The binder covers a mixed surface on a bacterial protein, the regulator of nucleoside diphosphate kinase, where strands and helices present nonpolar side chains among prolines, charged residues and polar loops. Every structure and binding outcome here comes from prediction rather than experiment.

Target sequence: MRSEQTLIVTEADLERLRQVVDHNGGGRTAEFAEMLDAELTRARVVASEEVPPDVVTMNSKVVFEDEQSGERREVTLVYPRDASSDDGRISVLAPIGSALIGLTVGQTITWPLPGGRSKRLRIVAVPYQPEASGHYNL

Starting design, a two-helix minibinder of 68 residues: MSKEELAEYFAAFQGGYKLWYEIAKSDAEERYGGKYSEEMAKELAEIKRYYDEFKKRYEEYKKEEKKQ

In silico complex, binder last:
């Protein structure tokens, strides 16, 4: 539920993410691939050298906060082949990860929870962004 | 779908479902003190079921890969 927020995606990430969407449009990934495709279609596209350092790009470390409890979590947003459940590397084609790409610090996502509830998660930091560190092809 | 493609699929999804479950469980404990309605408990179990399934399938793949 983020249609009201401007998303920013680099040209490089857009190209790779489109390939990921095309290769994962079937089976159990289809729903998340369709969500990702919709987000990419509406995103503002910028050059990697021009992306603000507080935007969540691929391979960025992201800290987000539960707006109600103040609980914070840190994840790294990665391509599917780099995902791992053990060290916080969350796939862009998986739950939660599909909602993070392109957000800027201060923006929120709303993610569904049991009992007809939703959780508001706010982006509070991007401690590592490849582009800000000069790493354009991770 | 090849075995390698399936393994990447399972690995890619397990972390996201783990995170979703952890957030949902933390929220439910915070709001309800662990007293879940039957419907809420079923929904939590469904998220966890997906995580367990993806993890199981990925681990099975890794065991076969080690035979190499």
């Amino acid at each position: 539920m983020r249609s009201e927020q401007t998303l920013i995606v680099t040209e490089a990430d857009l190209e790779r993410l489109r390939q990921v969407v095309d290769h994962n449009g079937g089976g159990r990934t289809a729903e998340f691939a369709e969500m990702l495709d919709a987000e990419l279609t509406r995103a503002r596209v910028v050059a990697s050298e021009e992306v603000p350092p507080d935007v969540v790009t691929m391979n960025s470390k992201v800290v987000f906060e539960d707006e109600q409890s103040g609980e914070r979590r840190e994840v790294t947003l990665v391509y599917p082949r780099d995902a791992s459940s053990d060290d916080g590397r969350i796939s862009v084609l998986a739950p939660i990860g599909s909602a993070l790409i392109g957000l800027t610090v201060g923006q929120t996502i709303t993610w569904p929870l049991p009992g007809g509830r939703s959780k508001r998660l706010r982006i509070v930091a991007v401690p590592y962004q490849p582009e800000a560190s000069g790493h354009y092809n991770l | 779908m090849s075995k390698e493609e399936l393994a990447e699929y399972f690995a890619a999804f397990q972390g996201g479902y783990k995170l979703w479950y952890e957030i949902a469980k933390s929220d439910a404990e915070e709001r309800y003190g662990g007293k879940y309605s039957e419907e809420m408990a079923k929904e939590l179990a469904e998220i966890k079921r997906y995580y367990d399934e993806f993890k199981k399938r990925y681990e099975e793949y890794k065991k076969e890969e080690k035979k190499q």

Each step makes swaps in the binder and compares the result with the baseline, the best design so far.

Q: Step 1 swaps phenylalanine 13 to lysine, alanine 24 to tyrosine and glutamate 30 to arginine. Phe13 packs against target Arg28, Thr29, Phe32 and Leu93, Ala24 rests on target Pro114, and Glu30 lies near target Asp66. Is the variant expected to bind less well than the baseline?

A: Yes, weaker binding is predicted, and no reliable pose emerges. Lost aromatic packing or crowding at Pro114 could be responsible.

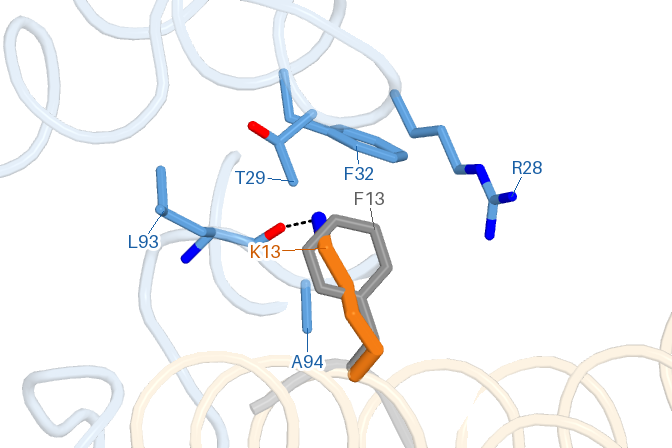
Phenylalanine 13 to lysine near Arg28, Thr29, Phe32 and Leu93, with the old side chain gray, the new one orange and target residues blue. Only one of the repeated predictions is pictured each time, with dashes for its possible hydrogen bonds; the text counts only contacts that most of the models share.

Q: Step 2 swaps glutamate 30 to tyrosine and methionine 40 to leucine. Glu30 faces the like charge of target Asp66, and Met40, on the second helix, touches target Pro114. Which way would predicted binding move?

A: Probably nowhere, so the baseline stands. Tyr30 meets target Gln68 and Ser69, and Leu40 keeps the proline contact. Binder Tyr32 loses target Arg117, which may offset any relief from repulsion.

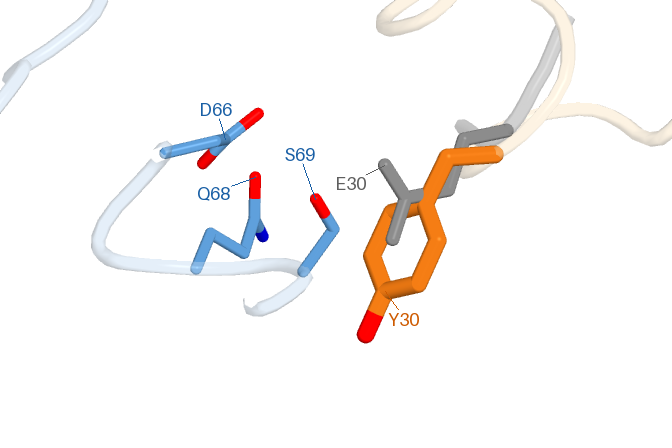
Glutamate 30 to tyrosine beside target Asp66, Gln68 and Ser69.

Q: Step 3 swaps glycine 16 to leucine and glutamate 22 to glutamine. Gly16 grazes target Ile90, Ala94, Pro95 and Ile96, while Glu22 forms a salt bridge with target Arg73. Is the variant predicted to bind worse?

A: Yes, worse, with no dependable placement. Glutamine cannot supply the bridge's negative charge, and branched, nonpolar leucine may fit poorly where glycine sat.

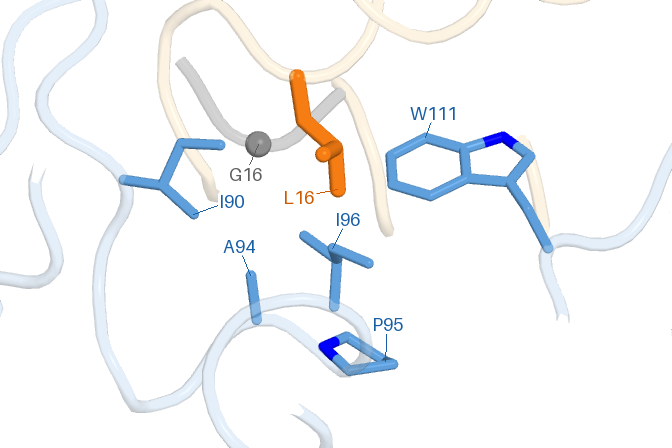
Glycine 16 to leucine among target Ile90, Ala94, Pro95, Ile96 and Trp111.

Q: Step 4 swaps alanine 11 to valine, leucine 19 to phenylalanine and glutamate 43 to arginine. Ala11 brushes target Ala83, and Leu19 nestles against target Phe64, Ile90 and Ile96. Glu43 touches target Pro114 and hydrogen-bonds to the Gly115 backbone. Is weaker binding expected?

A: Yes, far weaker binding is expected, and the pose is uncertain. A rigid ring may overfill Leu19's site, though either other swap could contribute.

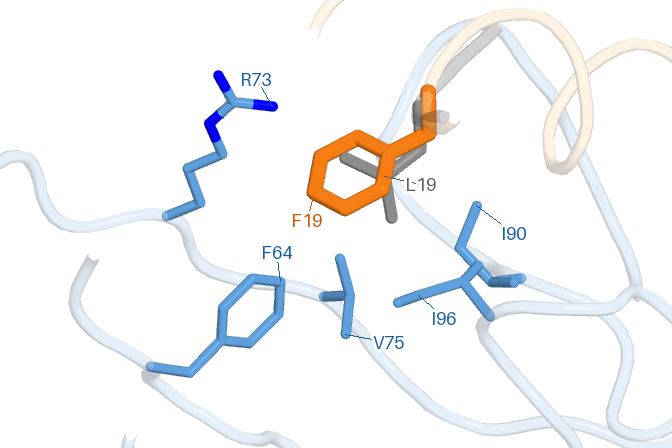
Leucine 19 to phenylalanine among target Phe64, Val75, Ile90 and Ile96.

Q: Step 5 swaps arginine 31 to glutamate and glutamate 43 to leucine. Arg31 lies against the similarly charged target Arg117, and Glu43 holds the target's Pro114–Gly115 turn. Where would predicted binding go?

A: Downward, most likely, and the model cannot place the binder confidently. Reversing the charge at 31 looks attractive, but leucine's side chain cannot hydrogen-bond, and losing Glu43's bond may outweigh any benefit.

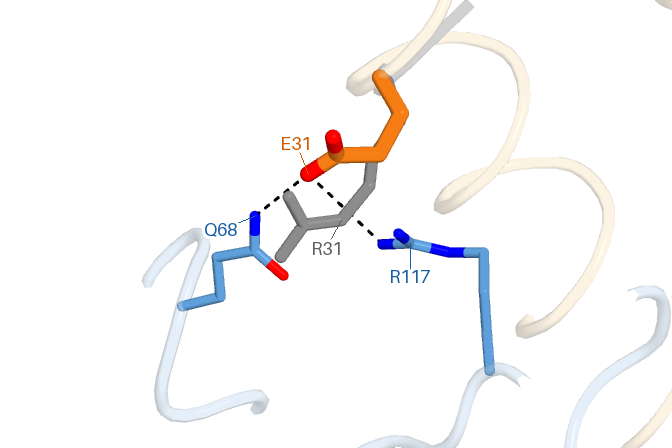
Arginine 31 to glutamate near target Gln68 and Arg117.

Q: Step 6 swaps glutamate 8 to aspartate, glutamine 14 to arginine and phenylalanine 54 to tyrosine. Glu8 skims target Pro80, Gln14 hydrogen-bonds to target Ser85, and Phe54 leans on target Arg28. Is predicted binding worse?

A: No, it is comparable, and the baseline stays. Asp8 meets target Arg81, and Arg14 bonds to the Ser85 backbone and pairs with target Asp87. Tyr54 and binder Phe13 both loosen from Arg28, so gains and losses may cancel.

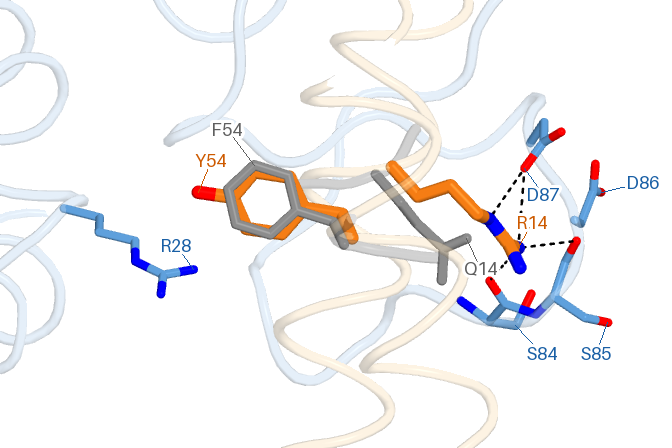
Glutamine 14 to arginine and phenylalanine 54 to tyrosine, with target Arg28, Ser85 and Asp87.

Q: Step 7 swaps glutamine 14 to alanine and methionine 40 to leucine. Gln14 touches and hydrogen-bonds to target Ser85, and Met40 sits on target Pro114. Is the variant expected to bind less well than the baseline?

A: No, better binding is predicted, and both swaps enter the baseline. Ala14 still touches Ser85, without the hydrogen bond, and Leu40 still covers Pro114. The contacts do not explain the gain, though alanine's preference for helices might help.

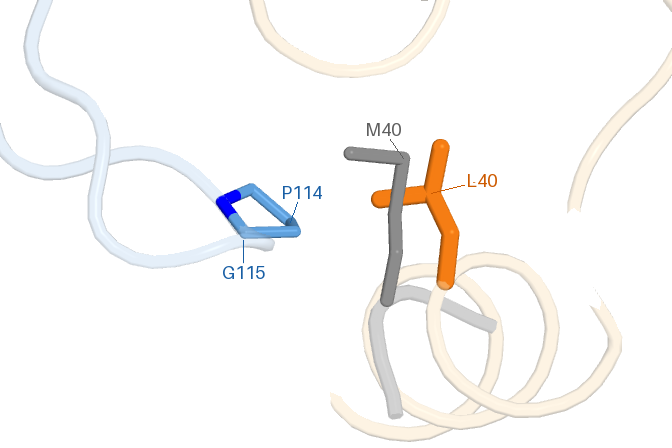
Methionine 40 to leucine beside target Pro114 and Gly115.

Q: Step 8 swaps glycine 16 to asparagine, glutamate 30 to tyrosine and tyrosine 58 to histidine. Gly16 grazes target Ala94 and Pro95, Glu30 touches target Ser69 near Asp66, and Tyr58 has no steady partner. Which way would predicted binding move?

A: Upward, most likely, and all three swaps are carried forward. Asn16 packs against target Ala94, Pro95 and Ile96 and hydrogen-bonds to the Ile96 backbone. Tyr30 bonds to the target's Gln68 backbone, while His58 only brushes target Ser85. Asparagine may suit a site that offers a backbone partner, unlike the leucine of step 3, but no swap is isolated.

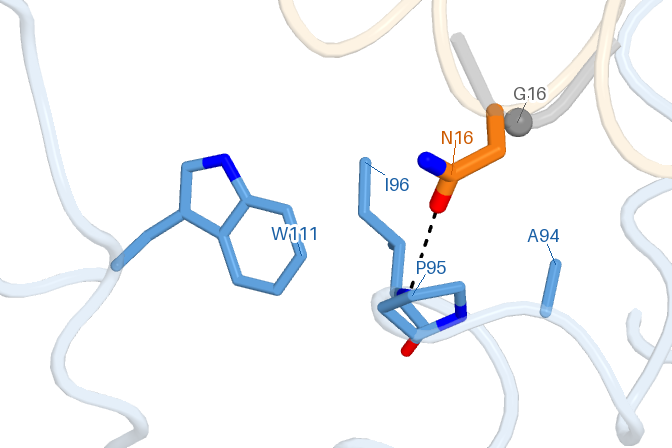
Glycine 16 to asparagine beside target Ala94, Pro95 and Ile96.

Q: Step 9 swaps phenylalanine 13 to arginine and alanine 24 to phenylalanine. Phe13 now contacts target Phe32, Ala94 and Pro95, and Ala24 rests on target Pro114. Is the variant predicted to bind worse?

A: Yes, far worse, with no trustworthy pose. As in step 1, position 13 gains a charge while 24 gains a ring, so their effects cannot be separated here.

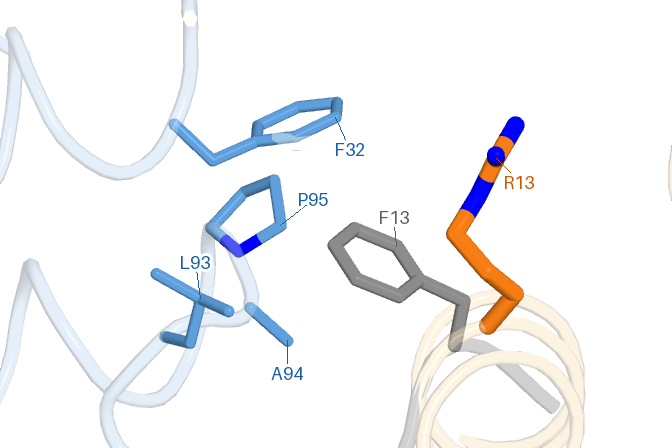
Phenylalanine 13 to arginine, laid onto the baseline pose near target Phe32, Ala94 and Pro95.

Q: Step 10 swaps glutamate 8 to alanine, leucine 19 to lysine and glutamate 43 to leucine. Glu8 touches target Arg81, Leu19 sits against target Phe64, Ile90 and Ile96, and Glu43 bonds to target Gly115. Is weaker binding expected?

A: Yes, much weaker binding is expected, and no clear pose forms. Burying lysine's charge among nonpolar side chains is probably costly, and Glu43's hydrogen bond is again sacrificed.

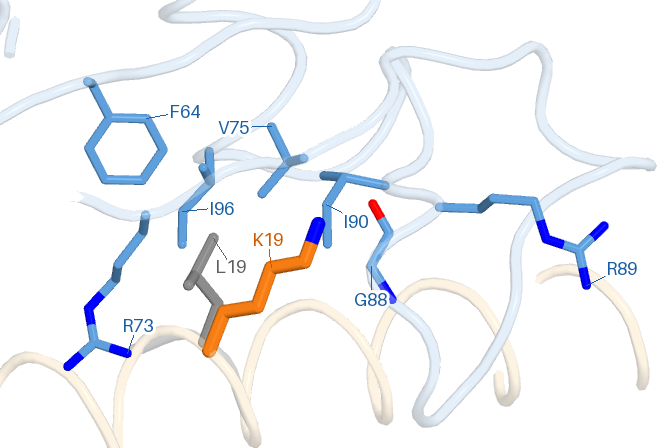
Leucine 19 to lysine, laid onto the baseline pose among target Phe64, Ile90 and Ile96.

Q: Step 11 swaps glutamate 8 to aspartate, tyrosine 9 to phenylalanine and lysine 18 to proline. Glu8 meets target Arg81, Tyr9 lies on target Arg28 and Thr29, and Lys18 hydrogen-bonds to the target's Asp86 backbone. Where would predicted binding go?

A: Sharply downward, most likely, with the placement unresolved. Proline is the chief suspect, since it tends to break a helix and cannot make Lys18's bond.

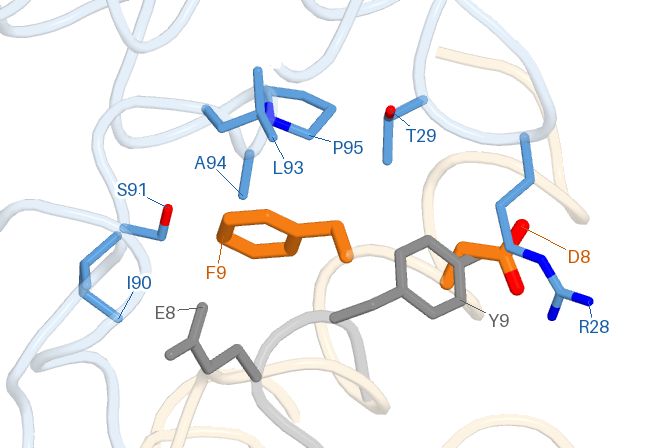
Tyrosine 9 to phenylalanine and glutamate 8 to aspartate, laid onto the baseline pose with target Arg28 and Thr29.

Q: Step 12 swaps alanine 24 to phenylalanine and lysine 42 to arginine. Ala24 touches target Pro114, while Lys42 has no lasting target contact. Is predicted binding worse?

A: Yes, far worse. Phe24 reaches target Leu113 as well as Pro114, but binder Leu40 loses Pro114 and Glu43 loses its bond to target Gly115. With Arg42 also making no steady contact, the likely cause is the ring wedging the second helix away from this turn.

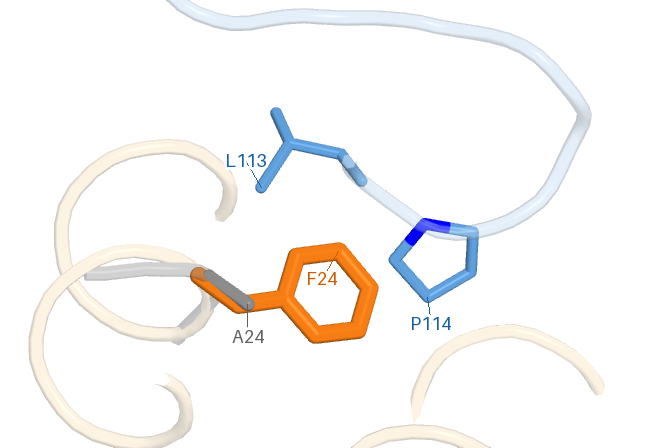
Alanine 24 to phenylalanine against target Leu113 and Pro114.

Q: Step 13 swaps alanine 11 to serine, leucine 40 to arginine and lysine 55 to leucine. Ala11 skims target Ala83 through Ser85, Leu40 covers target Pro114, and Lys55 forms a salt bridge with target Asp86. Is the variant expected to bind less well than the baseline?

A: Yes, far weaker binding is predicted. Ser11 bonds to the Ser85 backbone, but the salt bridge disappears, binder Lys18 also releases Asp86, and Arg40 lands beside target Arg117. Trading attraction for repulsion plausibly explains the drop.

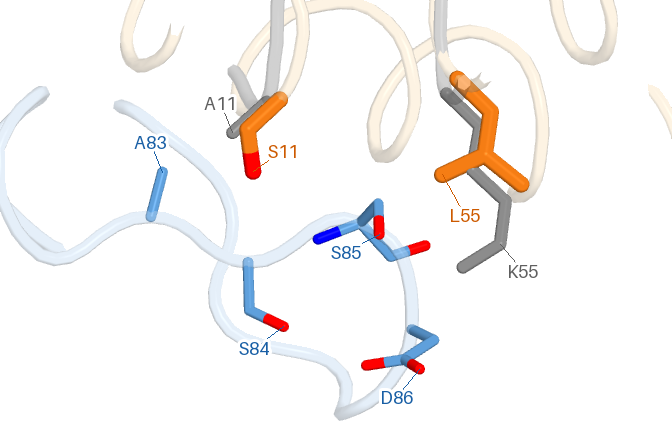
Alanine 11 to serine and lysine 55 to leucine along target Ala83, Ser84, Ser85 and Asp86.

Q: Step 14 swaps tryptophan 20 to leucine and alanine 24 to phenylalanine. Trp20 packs against target Trp111 and hydrogen-bonds to the Pro112 backbone, and Ala24 meets target Pro114. Which way would predicted binding move?

A: Steeply downward, most likely. Leu20 keeps Trp111 but lacks the ring NH for the bond, and Phe24 sits on target Leu113 and Arg117 instead of Pro114. Shrinking a neighbor does not appear to rescue the ring at 24.

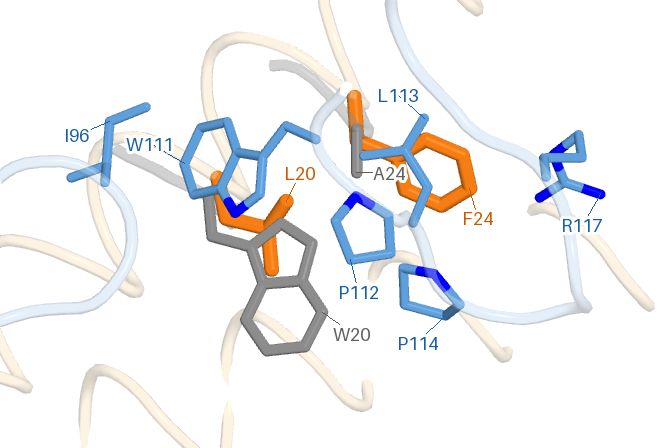
Tryptophan 20 to leucine and alanine 24 to phenylalanine near target Trp111, Pro112, Leu113, Pro114 and Arg117.

Q: Step 15 swaps serine 2 to threonine, alanine 11 to glycine and phenylalanine 13 to arginine. Ser2 has no steady partner, Ala11 skims target Ala83 through Ser85, and Phe13 contacts target Phe32, Ala94 and Pro95. Is the variant predicted to bind worse?

A: Yes, far worse. Thr2 stays free, Gly11 no longer reaches Ala83, and Arg13 retains only Phe32. Glycine may loosen the helix, but the contacts do not single out a cause.

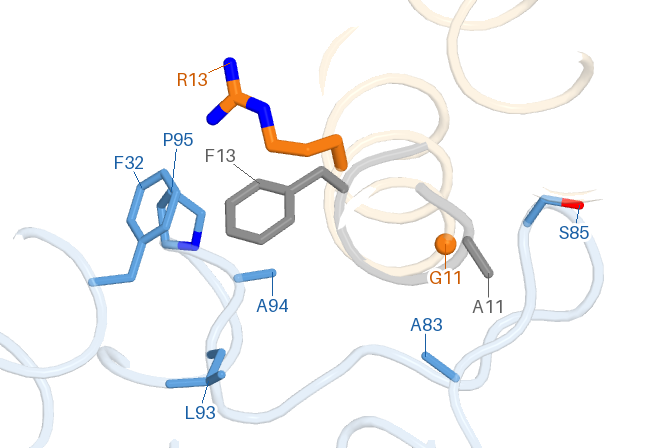
Phenylalanine 13 to arginine and alanine 11 to glycine, with target Phe32, Ala83, Ser85, Ala94 and Pro95.

Q: Step 16 swaps alanine 24 to phenylalanine and tyrosine 32 to phenylalanine. Ala24 rests on target Pro114, and Tyr32 just reaches target Arg117. Is weaker binding expected?

A: Yes, much weaker binding is expected. Binder Phe32 makes no steady contact. Phe24 touches target Leu113 and Pro114, while binder Leu40 loses Pro114 and Ile23 loses target Phe64 and Arg73. Again, bulk at 24 seems to displace its neighbors.

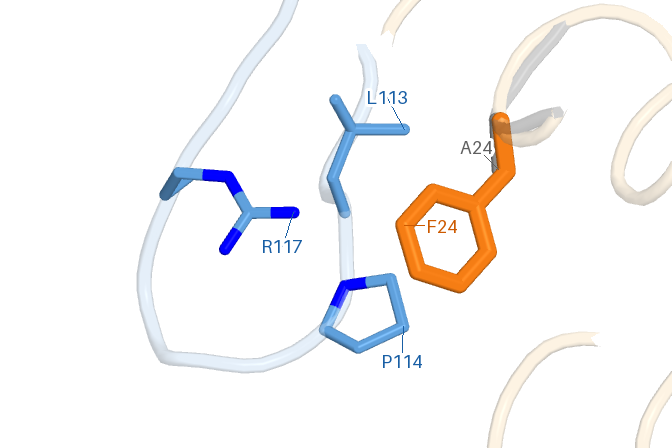
Alanine 24 to phenylalanine near target Leu113, Pro114 and Arg117.

Q: Step 17 swaps lysine 3 to leucine and phenylalanine 13 to arginine. Lys3 has no steady target contact, and Phe13 lies against target Phe32, Ala94 and Pro95. Where would predicted binding go?

A: Upward, most likely, and both swaps join the baseline. Leu3 makes no steady contact, and Arg13 keeps only target Phe32, perhaps attracted to its aromatic ring. Binder Glu8 gains target Pro80 and Ala11 settles on target Ala83, though other packing is lost. The contacts do not clearly explain the gain, but it suggests that steps 9 and 15 suffered from arginine's companion swaps, notably Phe24 and Gly11.

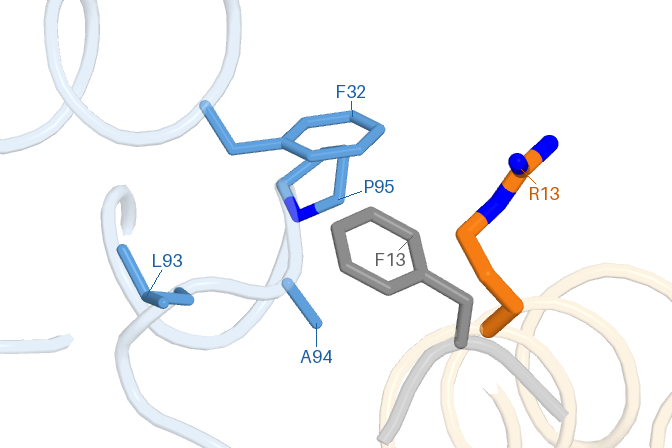
Phenylalanine 13 to arginine near target Phe32, Leu93, Ala94 and Pro95.

The design from step 17 is the best overall, predicted to bind far better than the start and with a confidently modelled interface. It carries Leu3, Arg13, Ala14, Asn16, Tyr30, Leu40 and His58.

Final sequence: MSLEELAEYFAARAGNYKLWYEIAKSDAEYRYGGKYSEELAKELAEIKRYYDEFKKRHEEYKKEEKKQ

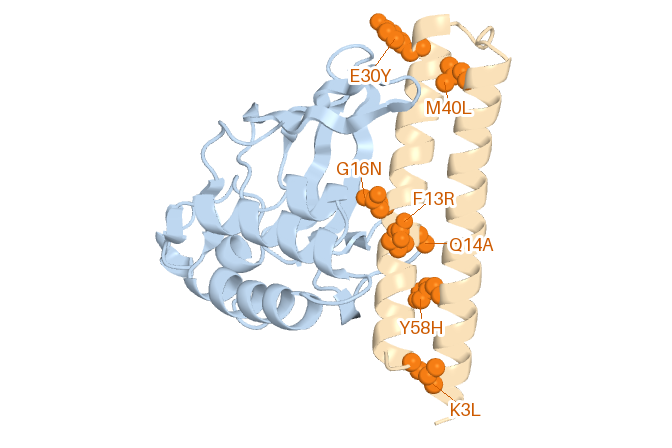
The whole final complex, with the target pale blue, the binder pale orange and side chains that differ from the start as orange spheres.

For this target, the predictions favor a nonpolar center of moderate size, with binder Leu19 and Ile23 against target Phe64 and Ala24 against target Pro114, flanked by binder Leu40. They also favor side chains that hydrogen-bond to the target's backbone: Asn16 to Ile96, Lys18 to Asp86, Trp20 to Pro112, Tyr30 to Gln68 and Glu43 to Gly115. Complementary charges ring this center, with binder Glu22 at target Arg73, binder Asp27 at target Arg117 and Lys119, and binder Lys55 at target Asp86. Alanine suits binder positions 11 and 14, and arginine can serve at 13.

The predictions argue most consistently against an aromatic ring at binder position 24. They also discourage a ring or charge at 19, replacing Glu43, proline or glycine in place of Lys18 or Ala11 respectively, and arginine at 40. Because swaps always arrive together, each of these preferences remains an inference.